The starting design is an antibody Fv, with heavy (HC) and light (LC) variable domains, set against a STAS domain-containing protein from Candidatus Liptonbacteria. All structures and binding changes described here are computed, not measured.

Target sequence: MEQTTTSELVIQKDEIDGVEVFSAFGDLIISTAKGLLGKAEESILEEKSKIVFNLTLIDFMDKFGIGIVVKTCQEIKKENGKFAIILNPVLSELFKKCRLDDYVKIFVCGEGDDLAEKEKEAVNWVRS

Starting design: VH: QVQLVQSGAEVKKPGASVKVSCKASGYTLILRNLHWVRQAPGQGLEYMGWILPISGSTNYAQKFQGRVTMTRDTSISTVYMEVRRLRSDDTAVYYCATLTMEGSVWGQGTLVTVSS VL: DIVMTQSPSSLSASVGDRVTITCRASQNIFEFLHWYQHEPGKAPKLLIYAASSLQGGVTSRFSGSGSGTDFTLTISTLQPEDFATYYCLQRGSSIKTFGGGTKVDIK

A model of the two together, with the target as the first chain:
Amino acid sequence: MEQTTTSELVIQKDEIDGVEVFSAFGDLIISTAKGLLGKAEESILEEKSKIVFNLTLIDFMDKFGIGIVVKTCQEIKKENGKFAIILNPVLSELFKKCRLDDYVKIFVCGEGDDLAEKEKEAVNWVRS
Amino acid sequence: QVQLVQSGAEVKKPGASVKVSCKASGYTLILRNLHWVRQAPGQGLEYMGWILPISGSTNYAQKFQGRVTMTRDTSISTVYMEVRRLRSDDTAVYYCATLTMEGSVWGQGTLVTVSS
Amino acid sequence: DIVMTQSPSSLSASVGDRVTITCRASQNIFEFLHWYQHEPGKAPKLLIYAASSLQGGVTSRFSGSGSGTDFTLTISTLQPEDFATYYCLQRGSSIKTFGGGTKVDIK
């Protein structure tokens, strides 16, 4: 398991069935968000463009954080890759209010859901 | 049910140190930043700093730099906050908390009384 | 550390009043401001996140506005359960900072 740490964001990379899965912890805001995009860009440069972001445990996400997720989706689409995110219900509602649920594939992991099952669903979707 | 359970009240003399524990009862709470906040009698909330237990990363408010240390033991889902060289104005209730968009989870508070 | 100046420090109001509380940040924090309600003996409760977003389960009598350095919490029609101390919390930097608090007392 590989970690990338900033003062306010930790990013863990896993590979599941050929899919890069990035889990982020902490705040996804203007000072940290480019780090997450940077991890996805590194995967693209290694010709790995099937990517999942697990954002279920992000403490806070603002509009700059949302923008970086959108930018990541755009970059992956340009490379003919597939991108999905896993959100908690609060973050999912934020994306729906921004009308981004049609642009970014979203899996919602609520209280009582099994995160491992949601990760498997997201991985399977991006592999297809 | 998610909870943050803190160690019990302490009485200390000036110049001593105190180490307050905060145990998370939910697996996901130890994956979040844990913040320490104190409230002196008759005063408002004062932010002290945070620890991210998954990495051990910490940051302390300027007022507490050099006197406060936050550590963790992830095997028992616990973080610790230590204040050294206590003064009477460190008398307060000390809280650990998560501060997220989903809301907040607060420990029950630990009263630390510093008196000669 | 970012200094948050909250005003007023206290106010007296009657049920039904409109209450306005302000916070000013010492530097630009964009929308990275939260409002908490704190009743003694209870945990602080998140009311508003990211300046203006109402937390789930919070009555729509609470609203927030502002960006940059100036922020406002409004209680449109004060109710008996709203007598508490209110805090803003900035999250625009690694070190968070509370405002000094506003105690809302019954008149």
């Amino acid at each position: 398991m590989e970690q990338t740490t900033t003062s306010e964001l930790v990013i863990q990379k896993d590979e599941i069935d050929g899919v890069e899965v990035f889990s982020a912890f902490g705040d996804l805001i203007i000072s940290t968000a480019k780090g997450l995009l940077g991890k996805a860009e590194e995967s693209i440069l290694e010709e790995k463009s099937k990517i999942v972001f697990n954002l279920t445990l992000i403490d806070f996400m603002d509009k700059f954080g949302i923008g970086i997720v959108v930018k990541t989706c755009q970059e992956i689409k340009k490379e003919n890759g597939k991108f999905a995110i896993i959100l908690n219900p609060v973050l999912s509602e934020l994306f729906k209010k921004c009308r981004l649920d049609d642009y970014v594939k979203i899996f919602v992991c609520g209280e009582g859901d099994d995160l491992a099952e949601k990760e498997k669903e997201a991985v399977n979707w991006v592999r297809s | 049910q998610v909870q943050l359970v803190q160690s019990g009240a302490e009485v200390k003399k000036p110049g001593a140190s105190v180490k307050v524990s905060c145990k998370a009862s939910g697996y996901t709470l130890i994956l979040r930043n844990l913040h320490w906040v104190r409230q002196a009698p008759g005063q408002g909330l004062e932010y002290m700093g945070w620890i991210l237990p998954i990495s051990g990363s910490t940051n302390y408010a300027q007022k507490f730099q050099g006197r406060v240390t936050m550590t963790r033991d992830t095997s028992i889902s616990t973080v610790y906050m230590e204040v050294r060289r206590l003064r009477s104005d460190d008398t307060a209730v000390y809280y650990c908390a998560t501060l997220t968009m989903e809301g907040s989870v607060w420990g029950q508070g630990t009263l630390v009384t510093v008196s000669s | 550390d970012i200094v948050m100046t909250q005003s007023p420090s206290s106010l007296s109001a009657s049920v039904g009043d409109r209450v306005t509380i302000t916070c000013r940040a010492s530097q630009n924090i964009f929308e990275f401001l939260h409002w908490y309600q704190h009743e003694p003996g209870k945990a602080p409760k998140l009311l508003i996140y990211a300046a203006s977003s109402l937390q789930g389960g919070v009555t729509s009598r609470f609203s927030g506005s502002g960006s940059g350095t100036d922020f406002t919490l409004t209680i449109s029609t004060l109710q008996p359960e709203d007598f508490a101390t209110y805090y803003c919390l900035q999250r625009g930097s690694s070190i968070k900072t509370f405002g000094g608090g506003t105690k809302v007392d019954i008149k």

Residues are numbered sequentially along each chain, not by an antibody scheme. The Fv sits mostly on target loops. HC CDR1 and CDR3 meet the stretch from target L57 to F60, while HC CDR2 covers target V10 and F25 on the strands. The LC surrounds target F60 and forms salt bridges with target D27 and K63.

## Step 1: HC T100K

Is the HC T100K variant predicted to bind less well than the starting design?

Result: Yes, weaker binding is predicted. HC T100, in CDR3, rests against target D59. Lysine might seem a natural partner for aspartate, but the variant cannot be placed reliably on the target, so its contacts are unknown. The long side chain may simply lack room. The start remains the working design.

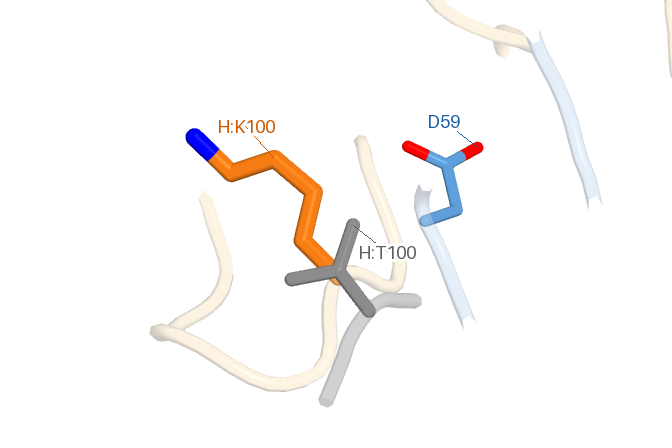
HC T100K beside target D59, with the old side chain gray, the new one orange and the target blue. Dashes in these pictures mark polar contacts in a single prediction; the text follows the consensus of the predictions, so the two can differ.

## Step 2: LC F32H and S93G

How do LC F32H and S93G together change predicted binding?

Result: They boost predicted binding. LC F32, in CDR1, lies against target F60 and D62. Histidine keeps both contacts, reaches target I29 and hydrogen-bonds to D62, which a phenyl ring cannot do. In CDR3, LC S93 only grazes target E8, and glycine makes no lasting contact. Elsewhere, LC F30 gains contact with target I30, and HC E102 loses its hydrogen bond to target N88. Histidine looks the likelier contributor, though this step cannot separate the two. Both replacements enter the working design.

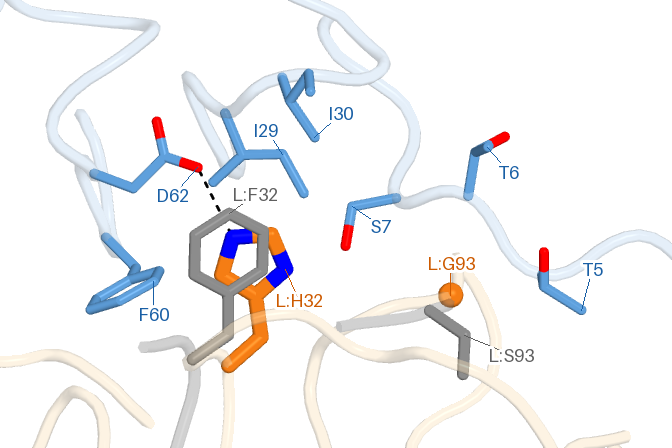
LC F32H and S93G, with target residues including S7, I29, F60 and D62.

## Step 3: HC L31P and LC S94F

If HC L31P and LC S94F were made, would you expect a stronger or weaker binder?

Result: A weaker one is predicted. HC L31, in CDR1, leans on target L57, a contact that proline does not sustain. LC F94 touches target S7 as serine does and adds a backbone hydrogen bond to target E8, while HC R32 gains one to the backbone of target I58. Lost packing or proline's constraint on the loop may outweigh these gains, but the bulky phenylalanine could also be responsible. Neither is kept.

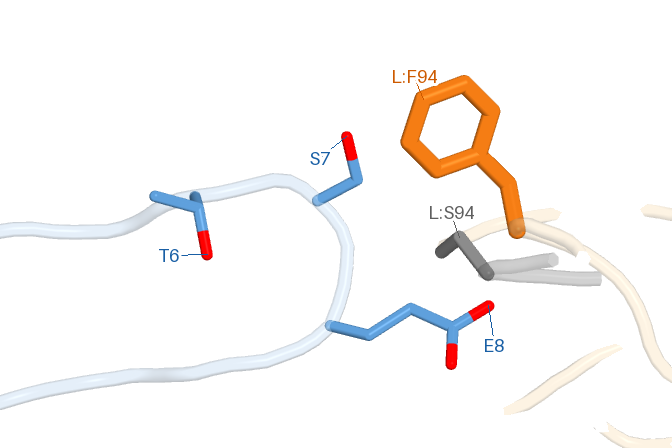
LC S94F beside target T6, S7 and E8.

## Step 4: HC T100G

Consider HC T100G. Does it raise, lower or preserve modelled binding?

Result: It lowers modelled binding sharply. Threonine sits against target D59, whereas glycine hardly reaches it and may also loosen the loop. Since lysine fares poorly too, this position seems to suit a compact side chain that fills the space without crowding it. HC T100 stays.

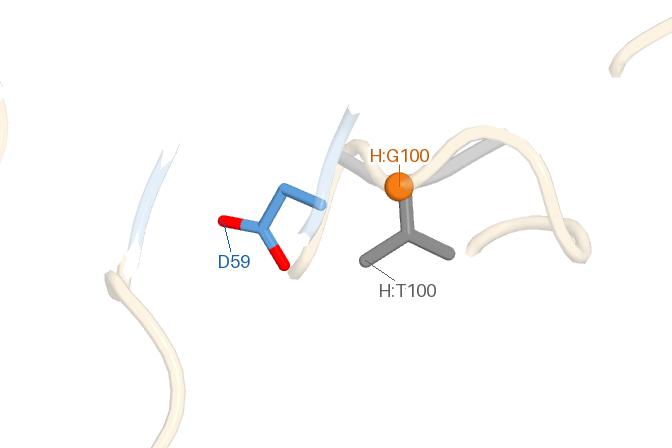
HC T100G beside target D59.

## Step 5: LC H32F

Is the LC H32F variant expected to bind less well than the working design?

Result: Yes, much weaker binding is expected. Restoring phenylalanine keeps contact with target F60 and D62 but gives up target I29 and the hydrogen bond to D62. Nearby, LC R91 gains contact with target F60 and LC A50 loses it. Because LC G93 remains, this step isolates the value of histidine, whose polar ring probably suits the neighbouring aspartate better. LC H32 stays.

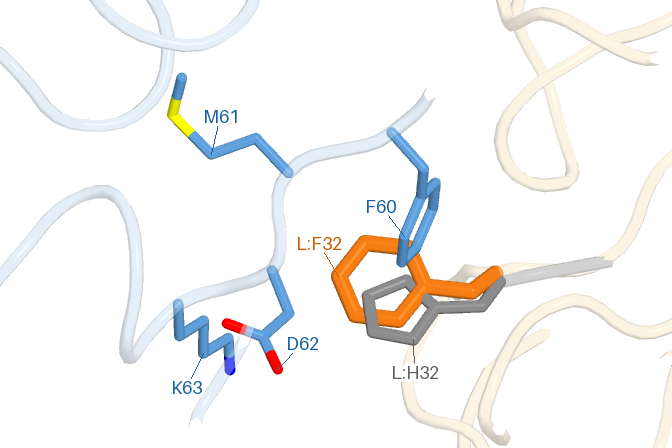
LC H32F near target F60, M61, D62 and K63, with the old binder laid onto the new pose.

## Step 6: HC L99S and LC F30G

Briefly, what do HC L99S and LC F30G do to computed binding?

Result: They erode computed binding severely. HC L99 only brushes target D59, while LC F30 makes a hydrophobic contact with target I30. The variant has no dependable pose. Removing the ring may cost that packing, and the leucine may help support HC CDR3, but neither explanation is tested alone. Both replacements are dropped.

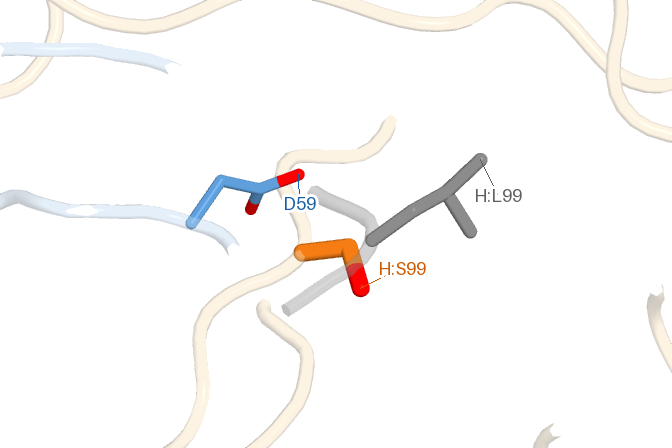
HC L99S beside target D59.

## Step 7: HC N33R

With HC N33R in place, would you expect a stronger or weaker binder?

Result: Neither; predicted binding is comparable. HC N33, in CDR1, hydrogen-bonds to target D59. The longer arginine instead bonds to the backbone of target S7 and E8 and lies against E8. LC S94 also gains hydrogen bonds to those two residues, and LC R91 gains contact with target F60. The exchange appears to balance out, so additional hydrogen bonds need not improve a design. HC N33 stays.

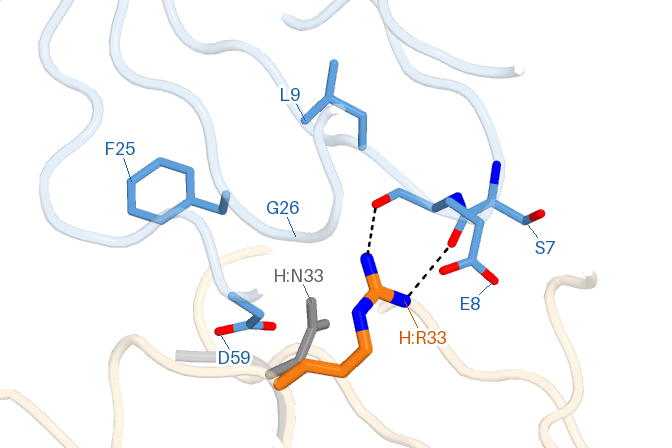
HC N33R with target residues including S7, E8, F25 and D59.

## Step 8: LC K96Y

Consider LC K96Y. Is it expected to raise, lower or preserve binding?

Result: It is expected to preserve it. The salt bridge from LC K96, in CDR3, to target D27 becomes a tyrosine hydrogen bond. HC E102 regains its bond to target N88, while HC N33 loses its bond to target D59, HC M101 leaves target L91, and LC H32 leaves target F60. A neutral donor seems able to stand in for the charge here. The working design keeps lysine.

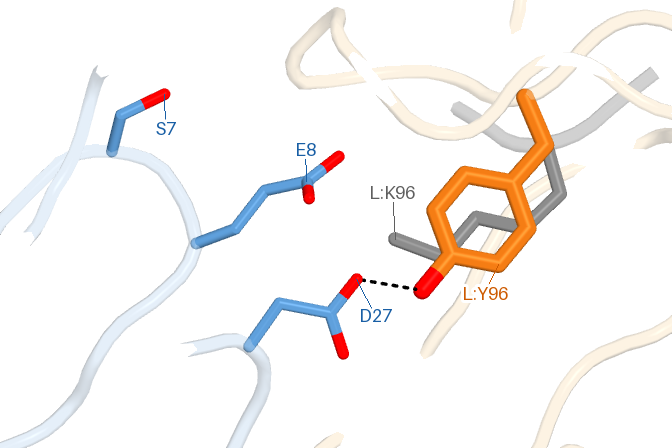
LC K96Y beside target S7, E8 and D27.

## Step 9: LC E31L

Would the LC E31L variant be expected to bind less well than the working design?

Result: Yes, far weaker binding is predicted. LC E31, in CDR1, forms a salt bridge with target K63 in the starting model, though it only skims K63 in the working design. With leucine, the binder's placement is uncertain. An acid may matter near that lysine, but so faint a contact does not explain so large a loss. LC E31 stays.

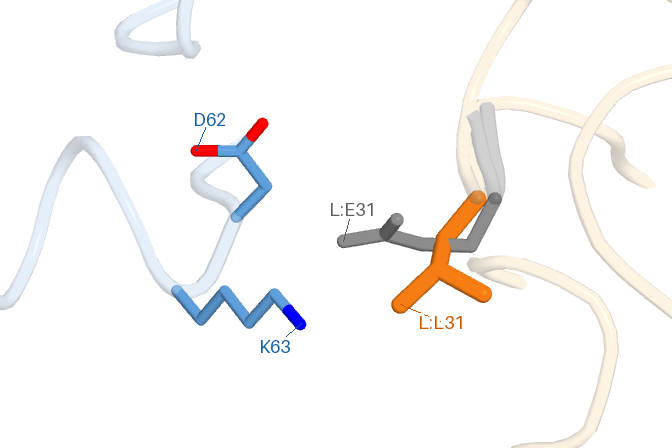
LC E31L near target D62 and K63, with the variant laid onto the earlier design's pose.

## Step 10: HC L31K

How does HC L31K change modelled binding?

Result: It boosts modelled binding. Leucine touches target L57, while lysine lies against both L57 and target F25. Its neighbour HC R32 gains a hydrogen bond to the backbone of target I58. Lysine's hydrocarbon stem can cover a hydrophobic surface while its charged tip stays in water, and that reach may be what proline lacks. HC K31 joins the working design.

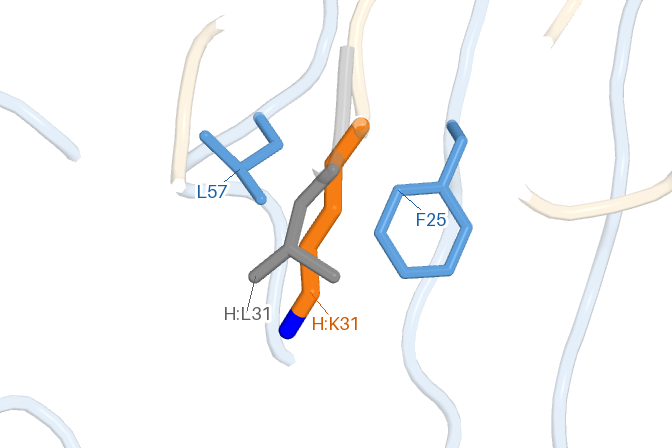
HC L31K beside target F25 and L57.

## Step 11: LC R91K and G93T

If LC R91K and G93T were made, would you predict a stronger or weaker binder?

Result: Weaker, by the prediction. LC R91, in CDR3, forms a salt bridge with target D27 and rests on target F60. Lysine keeps only the bridge, and LC H32 also loses contact with F60. Threonine at LC 93, like glycine, scarcely meets target E8. Arginine's flat guanidinium group may offer packing that charge alone cannot replace, although a cost from threonine is not excluded. Neither is kept.

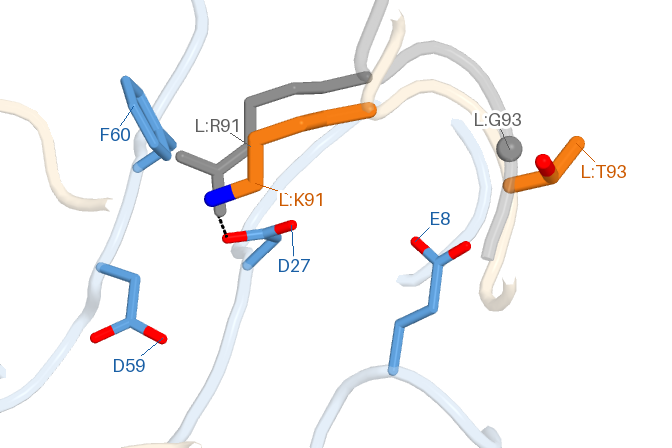
LC R91K and G93T with target E8, D27, D59 and F60.

## Step 12: HC E102I and LC G93Y

Consider HC E102I with LC G93Y. Does the pair raise, lower or preserve computed binding?

Result: It lowers computed binding greatly. HC E102, in CDR3, touches target N88 and V90 and hydrogen-bonds to N88. Isoleucine retains only V90, and LC Y93 finds no stable partner. Hydrogen bonds from HC R32 to the target I58 backbone and from HC N33 to target D59 also disappear. Either replacement could be disturbing the wider fit, and both are dropped.

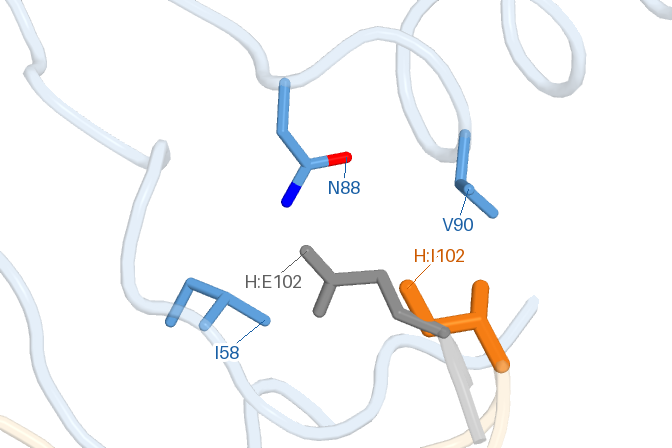
HC E102I beside target I58, N88 and V90.

## Step 13: HC S55N and LC S94G

Is the variant with HC S55N and LC S94G predicted to bind less well than the working design?

Result: No; it is predicted to bind better. Yet both positions lose direct contact. HC S55, in CDR2, rests on target V10, whereas asparagine only grazes V10 and Q12. Glycine at LC 94 gives up serine's backbone hydrogen bond and most of its contact with target E8.

The gains lie elsewhere: HC W50 trades contact with target S7 for V10, and both it and HC N59 form hydrogen bonds to target E8. This rearrangement may outweigh the losses, which include HC K31's contact with target F25 and HC N33's bond to target D59. Neither replacement can be credited alone, and both are carried forward.

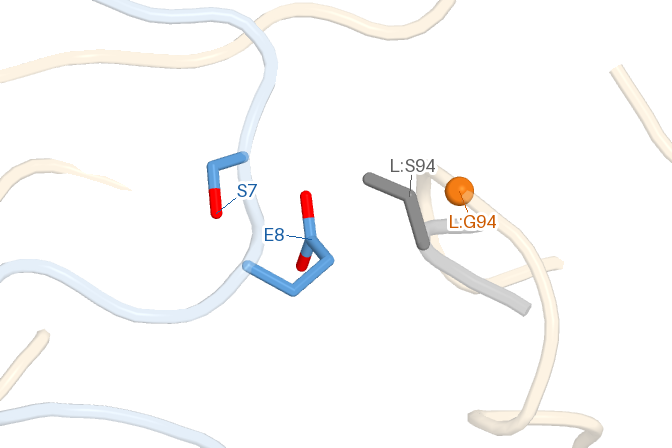
LC S94G beside target S7 and E8.

## Step 14: HC E102D

Briefly, how does HC E102D change predicted binding?

Result: It leaves predicted binding about as is. The shorter aspartate keeps contact with target V90 but loses the hydrogen bond to target N88. That bond therefore seems dispensable, and its loss alone is unlikely to explain step 12. HC E102 stays.

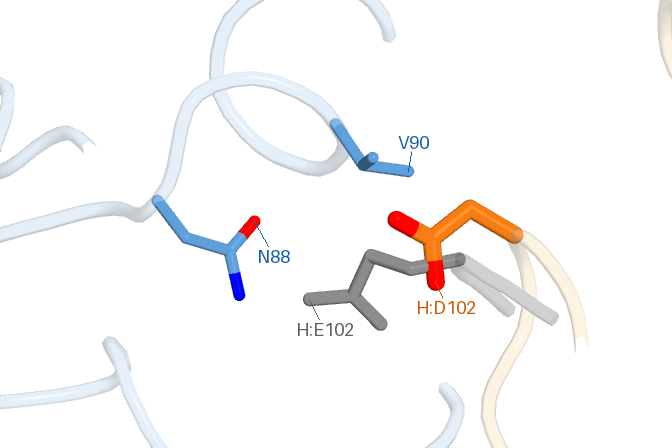
HC E102D beside target N88 and V90.

## The final design

The best design is that of step 13, carrying HC L31K and S55N with LC F32H, S93G and S94G. It is predicted to bind far better than the start, and its interface is modelled with confidence.

Final sequence: VH: QVQLVQSGAEVKKPGASVKVSCKASGYTLIKRNLHWVRQAPGQGLEYMGWILPINGSTNYAQKFQGRVTMTRDTSISTVYMEVRRLRSDDTAVYYCATLTMEGSVWGQGTLVTVSS VL: DIVMTQSPSSLSASVGDRVTITCRASQNIFEHLHWYQHEPGKAPKLLIYAASSLQGGVTSRFSGSGSGTDFTLTISTLQPEDFATYYCLQRGGGIKTFGGGTKVDIK

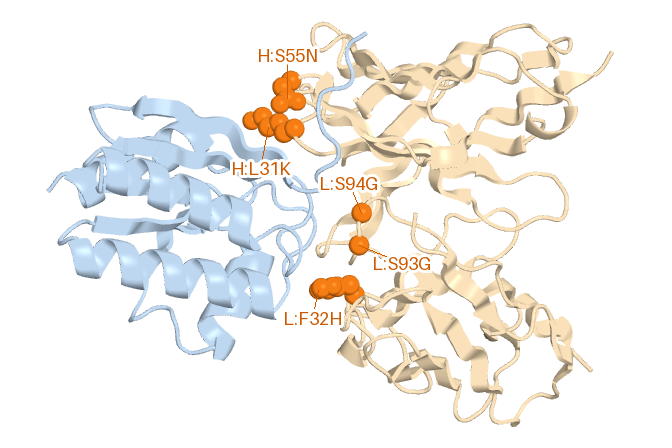
The whole final complex, with the target pale blue, the binder pale orange and side chains that differ from the start as orange spheres.

## What this target wants

The predictions favor a close fit around the target loop from L57 to D62. A compact threonine at HC 100 meets target D59, beside a backbone hydrogen bond from HC M101. LC H34, Y49 and R91 surround target F60, and a polar ring at LC 32 bonds to target D62. At HC 31, lysine does best of the residues tried against target L57.

Around this centre, the favored design covers target V10 and F25 with hydrophobic HC W50, L52 and I54, and target I30 with LC F30. It offers hydrogen-bond donors to target E8, LC R91 and K96 to target D27, and acidic LC E31 to target K63. Arginine at HC 33, tyrosine at LC 96 and aspartate at HC 102 are each tolerated.

The predictions disfavor lysine or glycine at HC 100, leucine at LC 31 and phenylalanine at LC 32. Paired replacements suggest, less firmly, avoiding proline at HC 31, isoleucine at HC 102, lysine at LC 91, very small residues at HC 99 or LC 30, and added bulk at LC 93 or 94.